# Substitutions in an antibody Fv against a penicillinase repressor

The target was a penicillinase repressor from Planctomycetia, or possibly a single domain of it. The site combined helices and loops with strands, and presented arginines, glutamates and several hydrophobic side chains.

Target sequence: MAEISPSERELDILKVLWERGESKVREVHEVLNAQQKTAFTTVQTLLRIMAEKGLVRQRAVGRTLFYTPRHTIEQVSSRFLNRVFDGSLDKLVLNMLQAEDVSADEMRQLERLIAKARSAKKKAKE

The binder was an antibody Fv with a heavy chain (HC) and a light chain (LC).

Starting sequences: VH: QVQLQQWGAGLLKPSETLSLTCAVYGGSLNGIEISWIRQPPGKGLEWIGEIFYTGITDYNPSLKSRVTMSVDTSKNQFSLKVSSVTAADTAVYFCAREAEGNDGDGVWGKGTTVTVSS VL: QSVLTQPPSASGTPGQRVSISCSGSSSNIGRSYVWWYQQLPGTAPKLLIFGNDDRPSGVPDRFSGSKSGTSASLAISGLRSEDEADYYCAAWDQRLNAWVFGTGTKVTVL

Predicted structure:
């Protein structure tokens, strides 16, 4: 399996693709440029590099390039957890809580998500 | 003008390994992705997977456990292997090339008929 | 079982308009571009429409594509005997992380 350690800029592009689906270079550029001024040629170059690294797929018809992400957000997150935190979810959560200002509302949201996930896993086992 | 030529074994027994080759002529491999698609007799098209010229692969999840693709850049050749074949693997197998940027339109090979005997 | 569903056949007389539907889901047509392939008898498929409604060089403008929601359509106007072929839609499916082809439509010119 190809390397799944995207840079910060590459991750920004992947987020666009995960949200939009299959996209042309211009469509990715429009989203990124609306968030922060970004040259079209920068996005074009990054997408080409990402294809060579195995982060995206490209299809070409004439001059038109179409991009899809090669991995799901879940696959990228799982690889990150394994590489940085040795697969330890509690280490990830602890580092997040130490590095971020987490509000009481956010903490309650996390507790609800965990409970929902435990319920979903119990149903899958049955 | 880019062209694809295919070859490989056409008649197999159950449990054998299907092995096909697709050679690229008339262009550079840079940025090329080769797809493999099959078509059982009288039926529709099924995507098997694809391989980038760097060797990065994606396989159809339904076939992933039995499929291996590779590239030999010194020969401009792409290979498909499908292990543990059954009669359900009987089909015409196509390789297809997609080009990066302004290199032109995609092109399909003529197909290789593979028959898995009873 | 099939992810993209097409009618098995369609027919018309020369000069008529024929339309082929392709029904998918939010994980494929709803999130990706639709591609159409023409397969003449005894030959490999050829790209006919890409990006929902664009034609490659050399494809006549009597072939047109459209997409709405999770469905797509290929239209052939001014039907000719050389249009007798099988037609397949295709799209990337995000849930399966795979390219999927439609079930195929045989167009017959009467």
């Amino acid at each position: 399996m190809a390397e799944i350690s995207p840079s910060e800029r590459e991750l920004d592009i992947l987020k666009v693709l995960w949200e939009r689906g299959e996209s042309k270079v211009r469509e990715v550029h429009e989203v990124l440029n609306a968030q922060q001024k970004t040259a079209f040629t920068t996005v074009q170059t990054l997408l080409r590099i990402m294809a060579e690294k195995g982060l995206v797929r490209q299809r070409a018809v004439g001059r038109t390039l179409f991009y899809t992400p090669r991995h799901t957000i879940e696959q990228v997150s799982s690889r990150f957890l394994n590489r940085v935190f040795d697969g330890s979810l509690d280490k990830l959560v602890l580092n997040m809580l130490q590095a971020e200002d987490v509000s009481a509302d956010e903490m309650r949201q996390l507790e609800r998500l965990i409970a929902k996930a435990r319920s979903a896993k119990k149903k899958a086992k049955e | 003008q880019v062209q694809l030529q295919q070859w490989g074994a056409g008649l197999l027994k159950p449990s054998e390994t299907l092995s096909l080759t697709c050679a690229v002529y008339g262009g550079s491999l840079n940025g090329i992705e080769i797809s493999w698609i099959r078509q059982p007799p009288g039926k529709g098209l099924e995507w098997i997977g694809e391989i980038f010229y760097t060797g990065i692969t994606d396989y159809n999840p339904s076939l992933k456990s039995r499929v291996t693709m590779s590239v030999d850049t010194s020969k401009n050749q792409f290979s498909l292997k499908v292990s543990s074949v059954t009669a359900a693997d009987t089909a015409v197998y196509f390789c297809a090339r997609e080009a990066e940027g302004n290199d032109g339109d995609g092109v399909w090979g003529k197909g290789t008929t593979v028959t898995v005997s009873s | 079982q099939s992810v993209l569903t097409q009618p098995p056949s369609a027919s018309g007389t020369p000069g008529q308009r024929v339309s082929i539907s392709c029904s998918g889901s939010s994980s494929n047509i709803g999130r990706s571009y639709v591609w159409w392939y023409q397969q003449l008898p005894g030959t490999a498929p050829k790209l006919l429409i890409f990006g929902n409604d664009d034609r490659p060089s050399g494809v006549p403008d009597r072939f047109s594509g459209s997409k709405s929601g999770t469905s797509a359509s290929l239209a052939i106007s001014g039907l000719r005997s050389e249009d007798e072929a099988d037609y397949y839609c295709a799209a990337w499916d995000q849930r399966l992380n795979a390219w999927v082809f439609g079930t195929g439509t045989k167009v017959t010119v009467l």

Numbering is sequential along each chain, and residues without an HC or LC label belong to the target. Initially, HC E50, HC D58 and HC E98 formed salt bridges within the basic cluster of R57, R59 and R70. LC CDR1 lay along the stretch from W18 to E27, while LC W35, LC L47 and LC F50 covered the patch formed by V61 and F66.

All structures and changes in binding described here came from computational prediction, with nothing measured at the bench. Each trial was compared with the template, meaning the best design up to that point.

## Trial 1: HC D105I/LC Y33E

The pair HC D105I/LC Y33E was predicted to weaken binding greatly, so the starting design remained the template. LC Y33 had rested against E22, K24 and F66, with a hydrogen bond to E27 and another from its backbone to E22. HC D105, in CDR3, had no consistent contact with the target.

The variant could not be placed reliably. Replacing an aromatic ring with a negative charge beside E22 and E27 was a plausible cause, although the HC substitution may have contributed.

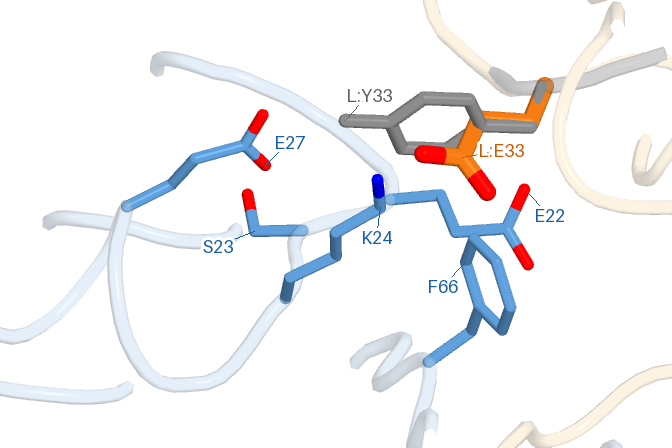
LC Y33E, overlaid on the earlier design's pose near E22, K24, E27 and F66, with the old side chain in gray, the new one in orange and target residues in blue. Only one of the repeated predictions is pictured each time, with dashes for its possible hydrogen bonds; the text counts only contacts that most of the models share.

## Trial 2: HC A99V/LC Q94Y

With HC A99V/LC Q94Y, predicted binding was much weaker, and neither substitution was kept. Both CDR3 residues had made only glancing contact, HC A99 with A60 and LC Q94 with W18 and G21. No dependable pose emerged for the variant. Either larger side chain might have crowded the interface or disturbed its loop, but the effects could not be separated.

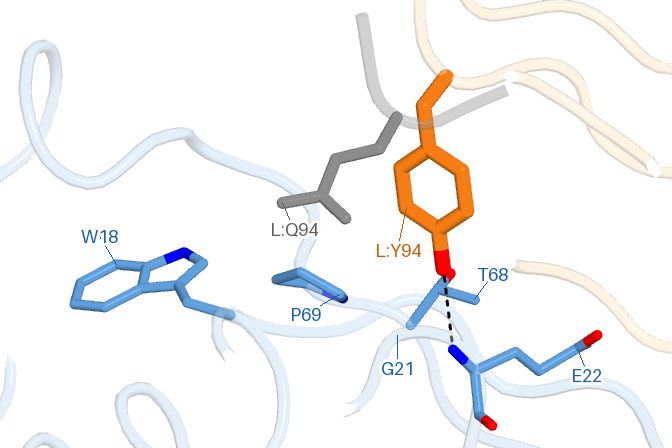
LC Q94Y beside W18, G21, E22, T68 and P69.

## Trial 3: HC T54H

HC T54H was far inferior by the score and was discarded. The threonine, in CDR2, had only grazed E52, and the histidine variant had no convincing placement. The contacts did not explain so large a loss.

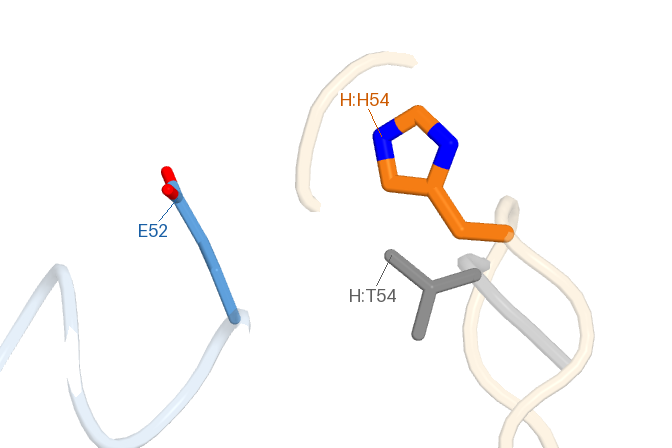
HC T54H next to E52.

## Trial 4: LC Y33P

LC Y33P was predicted to be very harmful, leaving the template unchanged. The variant's pose was too uncertain to interpret. Proline lacks both the aromatic ring that had lain against E22, K24 and F66 and a hydroxyl to offer E27, and it also constrains the backbone. Together with trial 1, this suggested that the site depended on the tyrosine's combination of packing and hydrogen bonding.

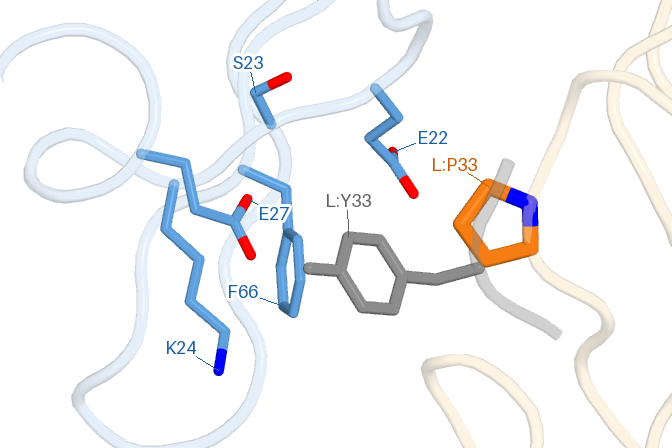
LC Y33P among E22, S23, K24, E27 and F66.

## Trial 5: HC E98L/LC Q94R

The variant HC E98L/LC Q94R was predicted to bind more tightly and became the template. In HC CDR3, leucine gave up the glutamate's salt bridge to R59 but still packed against that residue. LC R94 formed a hydrogen bond to the backbone of W18, which the glutamine had scarcely reached. Elsewhere, HC A99 settled against R59, LC R31 gained a salt bridge to E19, and LC Y33 added packing with E27.

An arginine's hydrocarbon stem can accept a nonpolar neighbor, which may explain why leucine fitted. Neither substitution was tested alone, however, so neither could claim the gain.

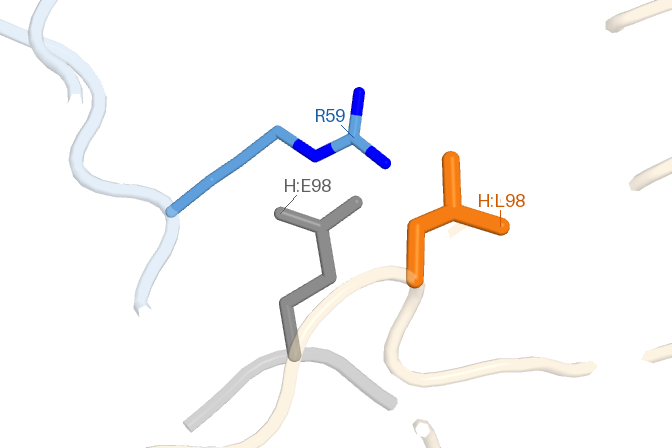
HC E98L beside R59, with the old binder overlaid on the new pose.

## Trial 6: HC D58N

HC D58N was predicted to strengthen binding and was carried forward. The CDR2 aspartate had formed salt bridges with R57 and R70, whereas asparagine only brushed them. Meanwhile, HC E50 gained packing against R57 and a salt bridge to R70.

Removing a charge from a group of neighboring acids may have let HC E50 engage the arginines better. A salt bridge does not always repay the cost of stripping water from its charged groups.

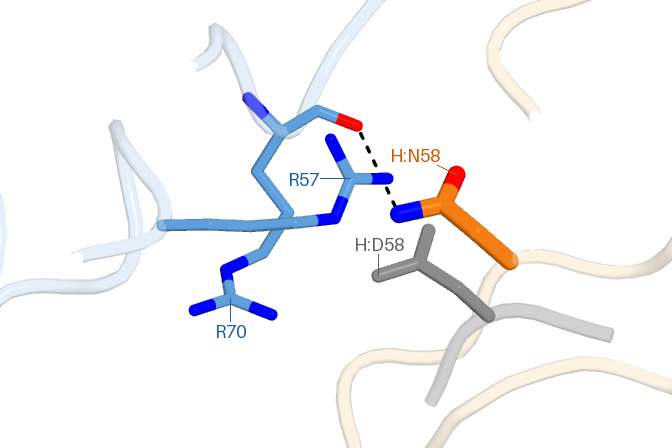
HC D58N with R57 and R70.

## Trial 7: HC N102D

Predicted binding was far weaker after HC N102D, which was dropped. This CDR3 asparagine had made only marginal contact with G62, and the variant yielded no trustworthy complex. Since aspartate has nearly the same shape, the added charge or lost amide donor may have unsettled the loop, but the contacts offered no direct explanation.

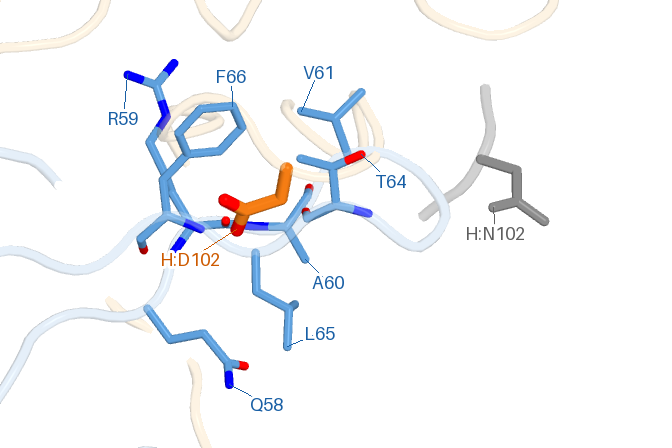
HC N102D, overlaid on the earlier design's pose near R59, A60, V61, T64 and F66.

## Trial 8: LC R31K/R94Q

LC R31K/R94Q was superior by the score and became the new template. In CDR1, LC K31 lost the arginine's salt bridge to E19 but kept the hydrogen bonds to the backbones of E19 and E22. It also bonded to the W18 backbone and lay against G21. The restored LC Q94 retained the bond that LC R94 had made to the W18 backbone and added packing on that residue. Nearby, LC S32 gained a hydrogen bond to E22.

Lysine's compact charged tip may have suited this cluster of backbone carbonyls, although its contribution could not be separated from the return to glutamine.

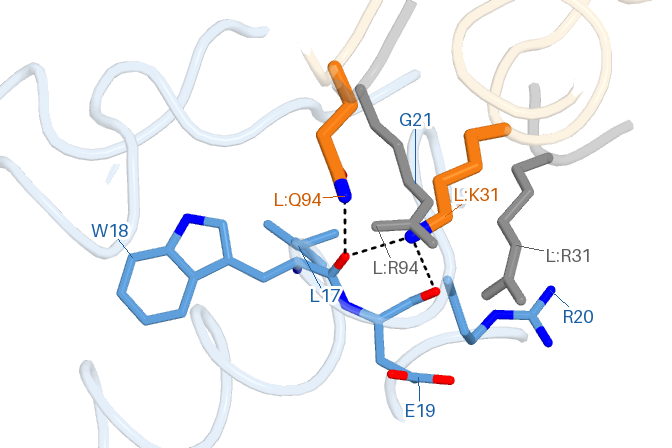
LC R31K/R94Q along the target segment from L17 to G21.

## Trial 9: HC L98D/LC N97Y

Together, HC L98D/LC N97Y were predicted to be harmless but no real help, so the template stayed. HC L98 had made a backbone hydrogen bond with R59, whereas aspartate packed against R59 and formed salt bridges with it and R57. In LC CDR3, LC N97 had bonded to R57 and the R70 backbone while touching T72. Tyrosine instead bonded to W18 and the H71 backbone and spread across P69, H71 and T72.

Some packing was gained elsewhere, but HC E50 lost its salt bridge to R70, HC I56 its packing on R70, and HC E100 its backbone bond to A60. The gains and losses may simply have canceled.

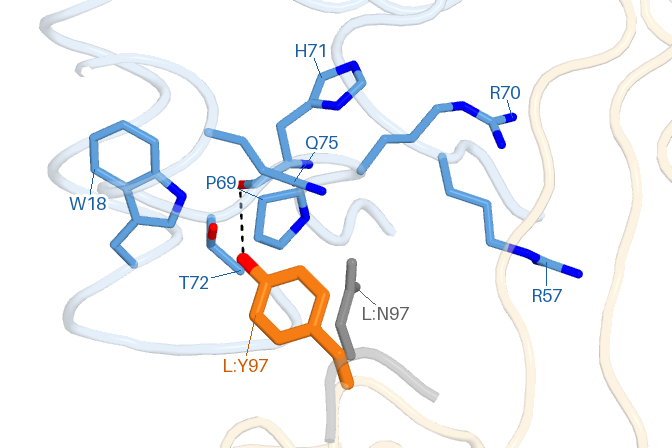
LC N97Y near W18, R57, P69, R70, H71 and T72.

## Trial 10: LC W99Q

LC W99Q left predicted binding about the same and was not adopted. The CDR3 tryptophan had leaned on R59, which glutamine hardly reached. The salt bridge from HC E50 to R70 also disappeared, as did the hydrogen bonds from LC S32 to E22 and LC N97 to R57. The ring appeared dispensable, though the contacts did not reveal why these losses cost so little.

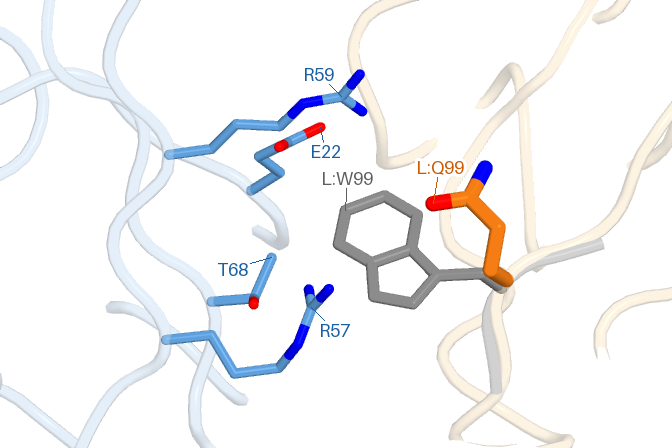
LC W99Q with E22, R57, R59 and T68.

## Trial 11: LC G51L/N97D

LC G51L/N97D was predicted to bind much more weakly and was rejected. LC G51, in CDR2, had sat just within reach of F66, while LC N97 had engaged R57, T72 and the R70 backbone. The variant had no reliable pose. Leucine may have lacked room, or aspartate may have failed to replace the amide as a hydrogen bond donor.

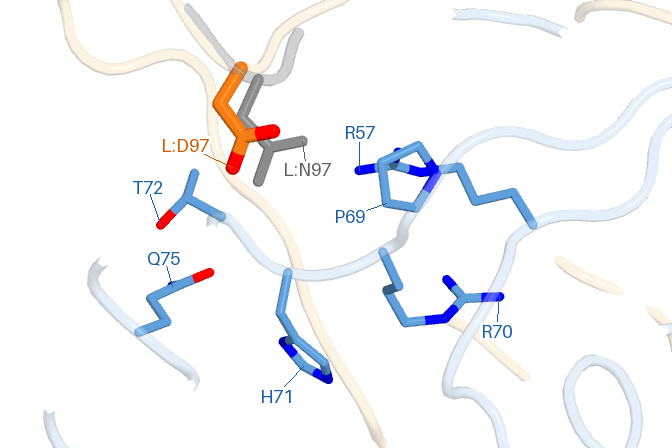
LC N97D, overlaid on the earlier design's pose near R57, R70, H71 and T72.

## Trial 12: LC F50H

The framework substitution LC F50H was predicted to be harmful, and the template kept its phenylalanine. Both rings packed against V61 and F66, so the partners were unchanged. Histidine is smaller and more polar, which probably made it a poorer match for this hydrophobic patch.

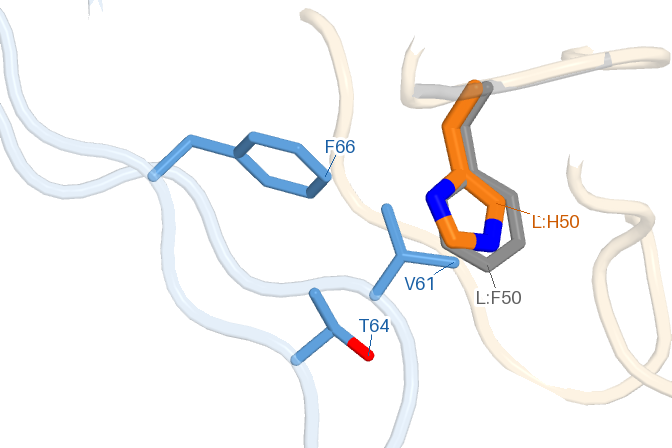
LC F50H beside V61, T64 and F66.

## Trial 13: HC I56L/LC K31G

HC I56L/LC K31G was inferior by the score and was set aside. In HC CDR2, leucine preserved the isoleucine's packing against G54 and R70. LC G31 kept only the main-chain bond to E22, losing the lysine's contacts with W18, E19 and G21. The same outlying polar contacts vanished as in trial 10. The missing lysine side chain seemed the likelier cause, though an effect of HC I56L could not be excluded.

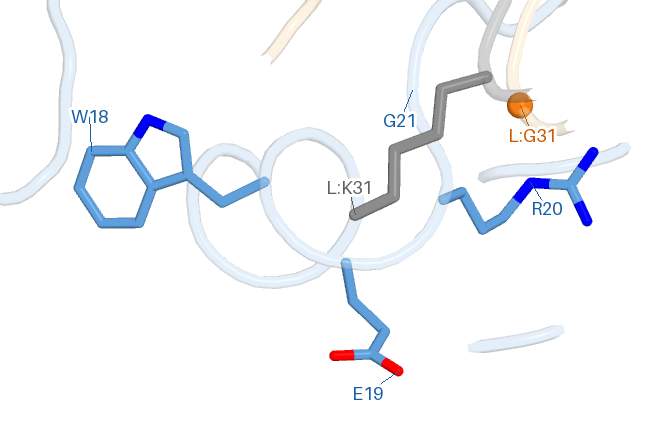
LC K31G next to W18, E19, R20 and G21.

## Trial 14: HC E100L/LC K31Y

For HC E100L/LC K31Y, predicted binding was far weaker, and the template stood. In HC CDR3, leucine maintained the main-chain hydrogen bond to A60. LC Y31 lay against R20 but lost all of the lysine's contacts, including its main-chain bond to E22. HC E50 and LC N97 also lost their bonds to R70, and LC S32 its bond to E22.

A bulky ring may have displaced LC CDR1 from the target backbone, although removing the HC charge might also have mattered.

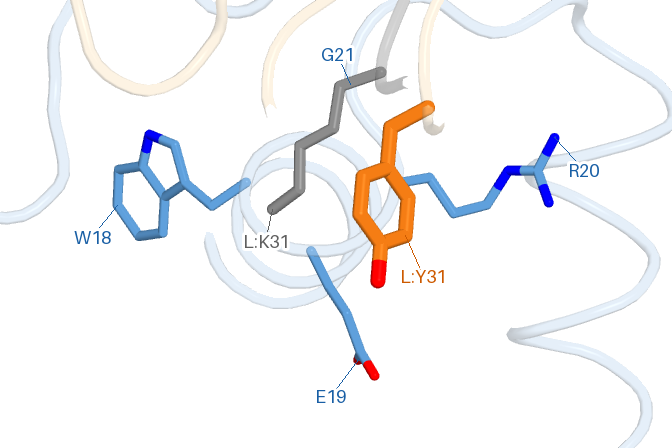
LC K31Y with W18, E19, R20 and G21.

## Trial 15: HC F52D/D103T

HC F52D/D103T was predicted to weaken binding sharply and was not retained. In the template, HC F52 of CDR2 rested on G54 and R70, while HC D103 of CDR3 only skimmed V61. The variant could not be positioned with confidence. Loss of the aromatic surface was a reasonable suspect, but the paired change left the cause open.

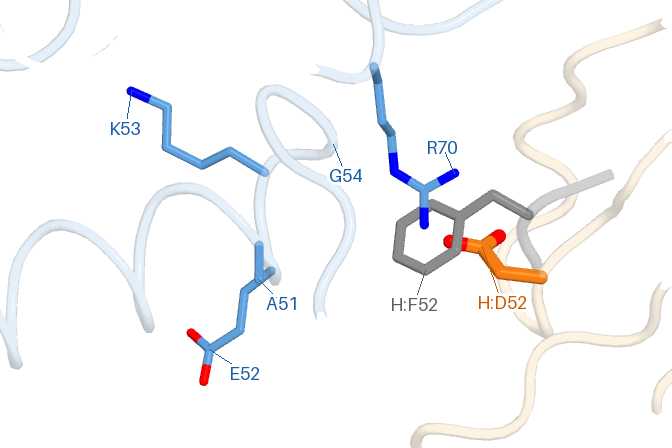
HC F52D near A51, E52, K53, G54 and R70.

## The resulting design

The best design overall was the template from trial 8, which differed from the start by HC D58N/E98L and LC R31K. Its predicted binding was much stronger than that of the starting design, and its interface was modelled with moderate confidence.

Final sequences: VH: QVQLQQWGAGLLKPSETLSLTCAVYGGSLNGIEISWIRQPPGKGLEWIGEIFYTGITNYNPSLKSRVTMSVDTSKNQFSLKVSSVTAADTAVYFCARLAEGNDGDGVWGKGTTVTVSS VL: QSVLTQPPSASGTPGQRVSISCSGSSSNIGKSYVWWYQQLPGTAPKLLIFGNDDRPSGVPDRFSGSKSGTSASLAISGLRSEDEADYYCAAWDQRLNAWVFGTGTKVTVL

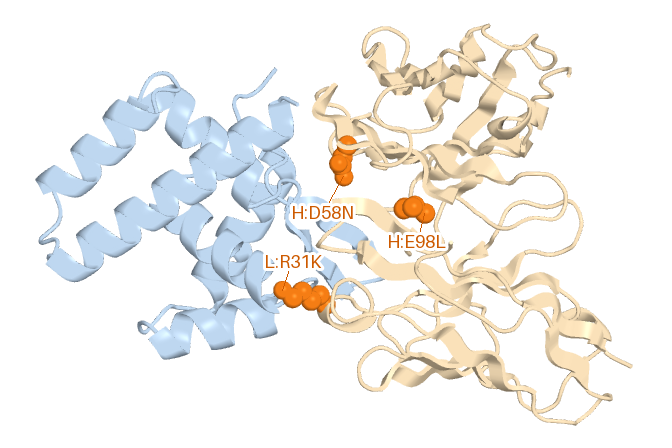
The whole final complex, with the target in pale blue, the binder in pale orange and the side chains that differ from the start as orange spheres.

## What the predictions favored

Along W18 to E27, the predictions favored LC K31 and LC Q94 together, both reaching the target backbone, with LC S32 bonding to E22 and LC Y33 supplying a ring and a hydroxyl. The V61 and F66 patch was covered by the hydrophobic LC W35, LC L47 and LC F50, with phenylalanine preferred over histidine at the last of these.

Around R57, R59 and R70, the favored surface mixed charged and neutral groups. HC E33 and HC E50 supplied salt bridges beside a neutral HC N58, LC N97 supplied hydrogen bonds, and HC F52 and HC I56 provided nonpolar packing. HC L98 to HC E100 followed R59 and A60 largely through backbone bonds, so an acid facing R59 appeared optional.

The predictions argued against replacing LC Y33 with proline, and against HC T54H and HC N102D despite the slight contact at those positions. On the less direct evidence of paired substitutions, they also discouraged acids in place of LC Y33 or HC F52, glycine or tyrosine in place of LC K31, and extra bulk at HC A99, LC G51 or LC Q94.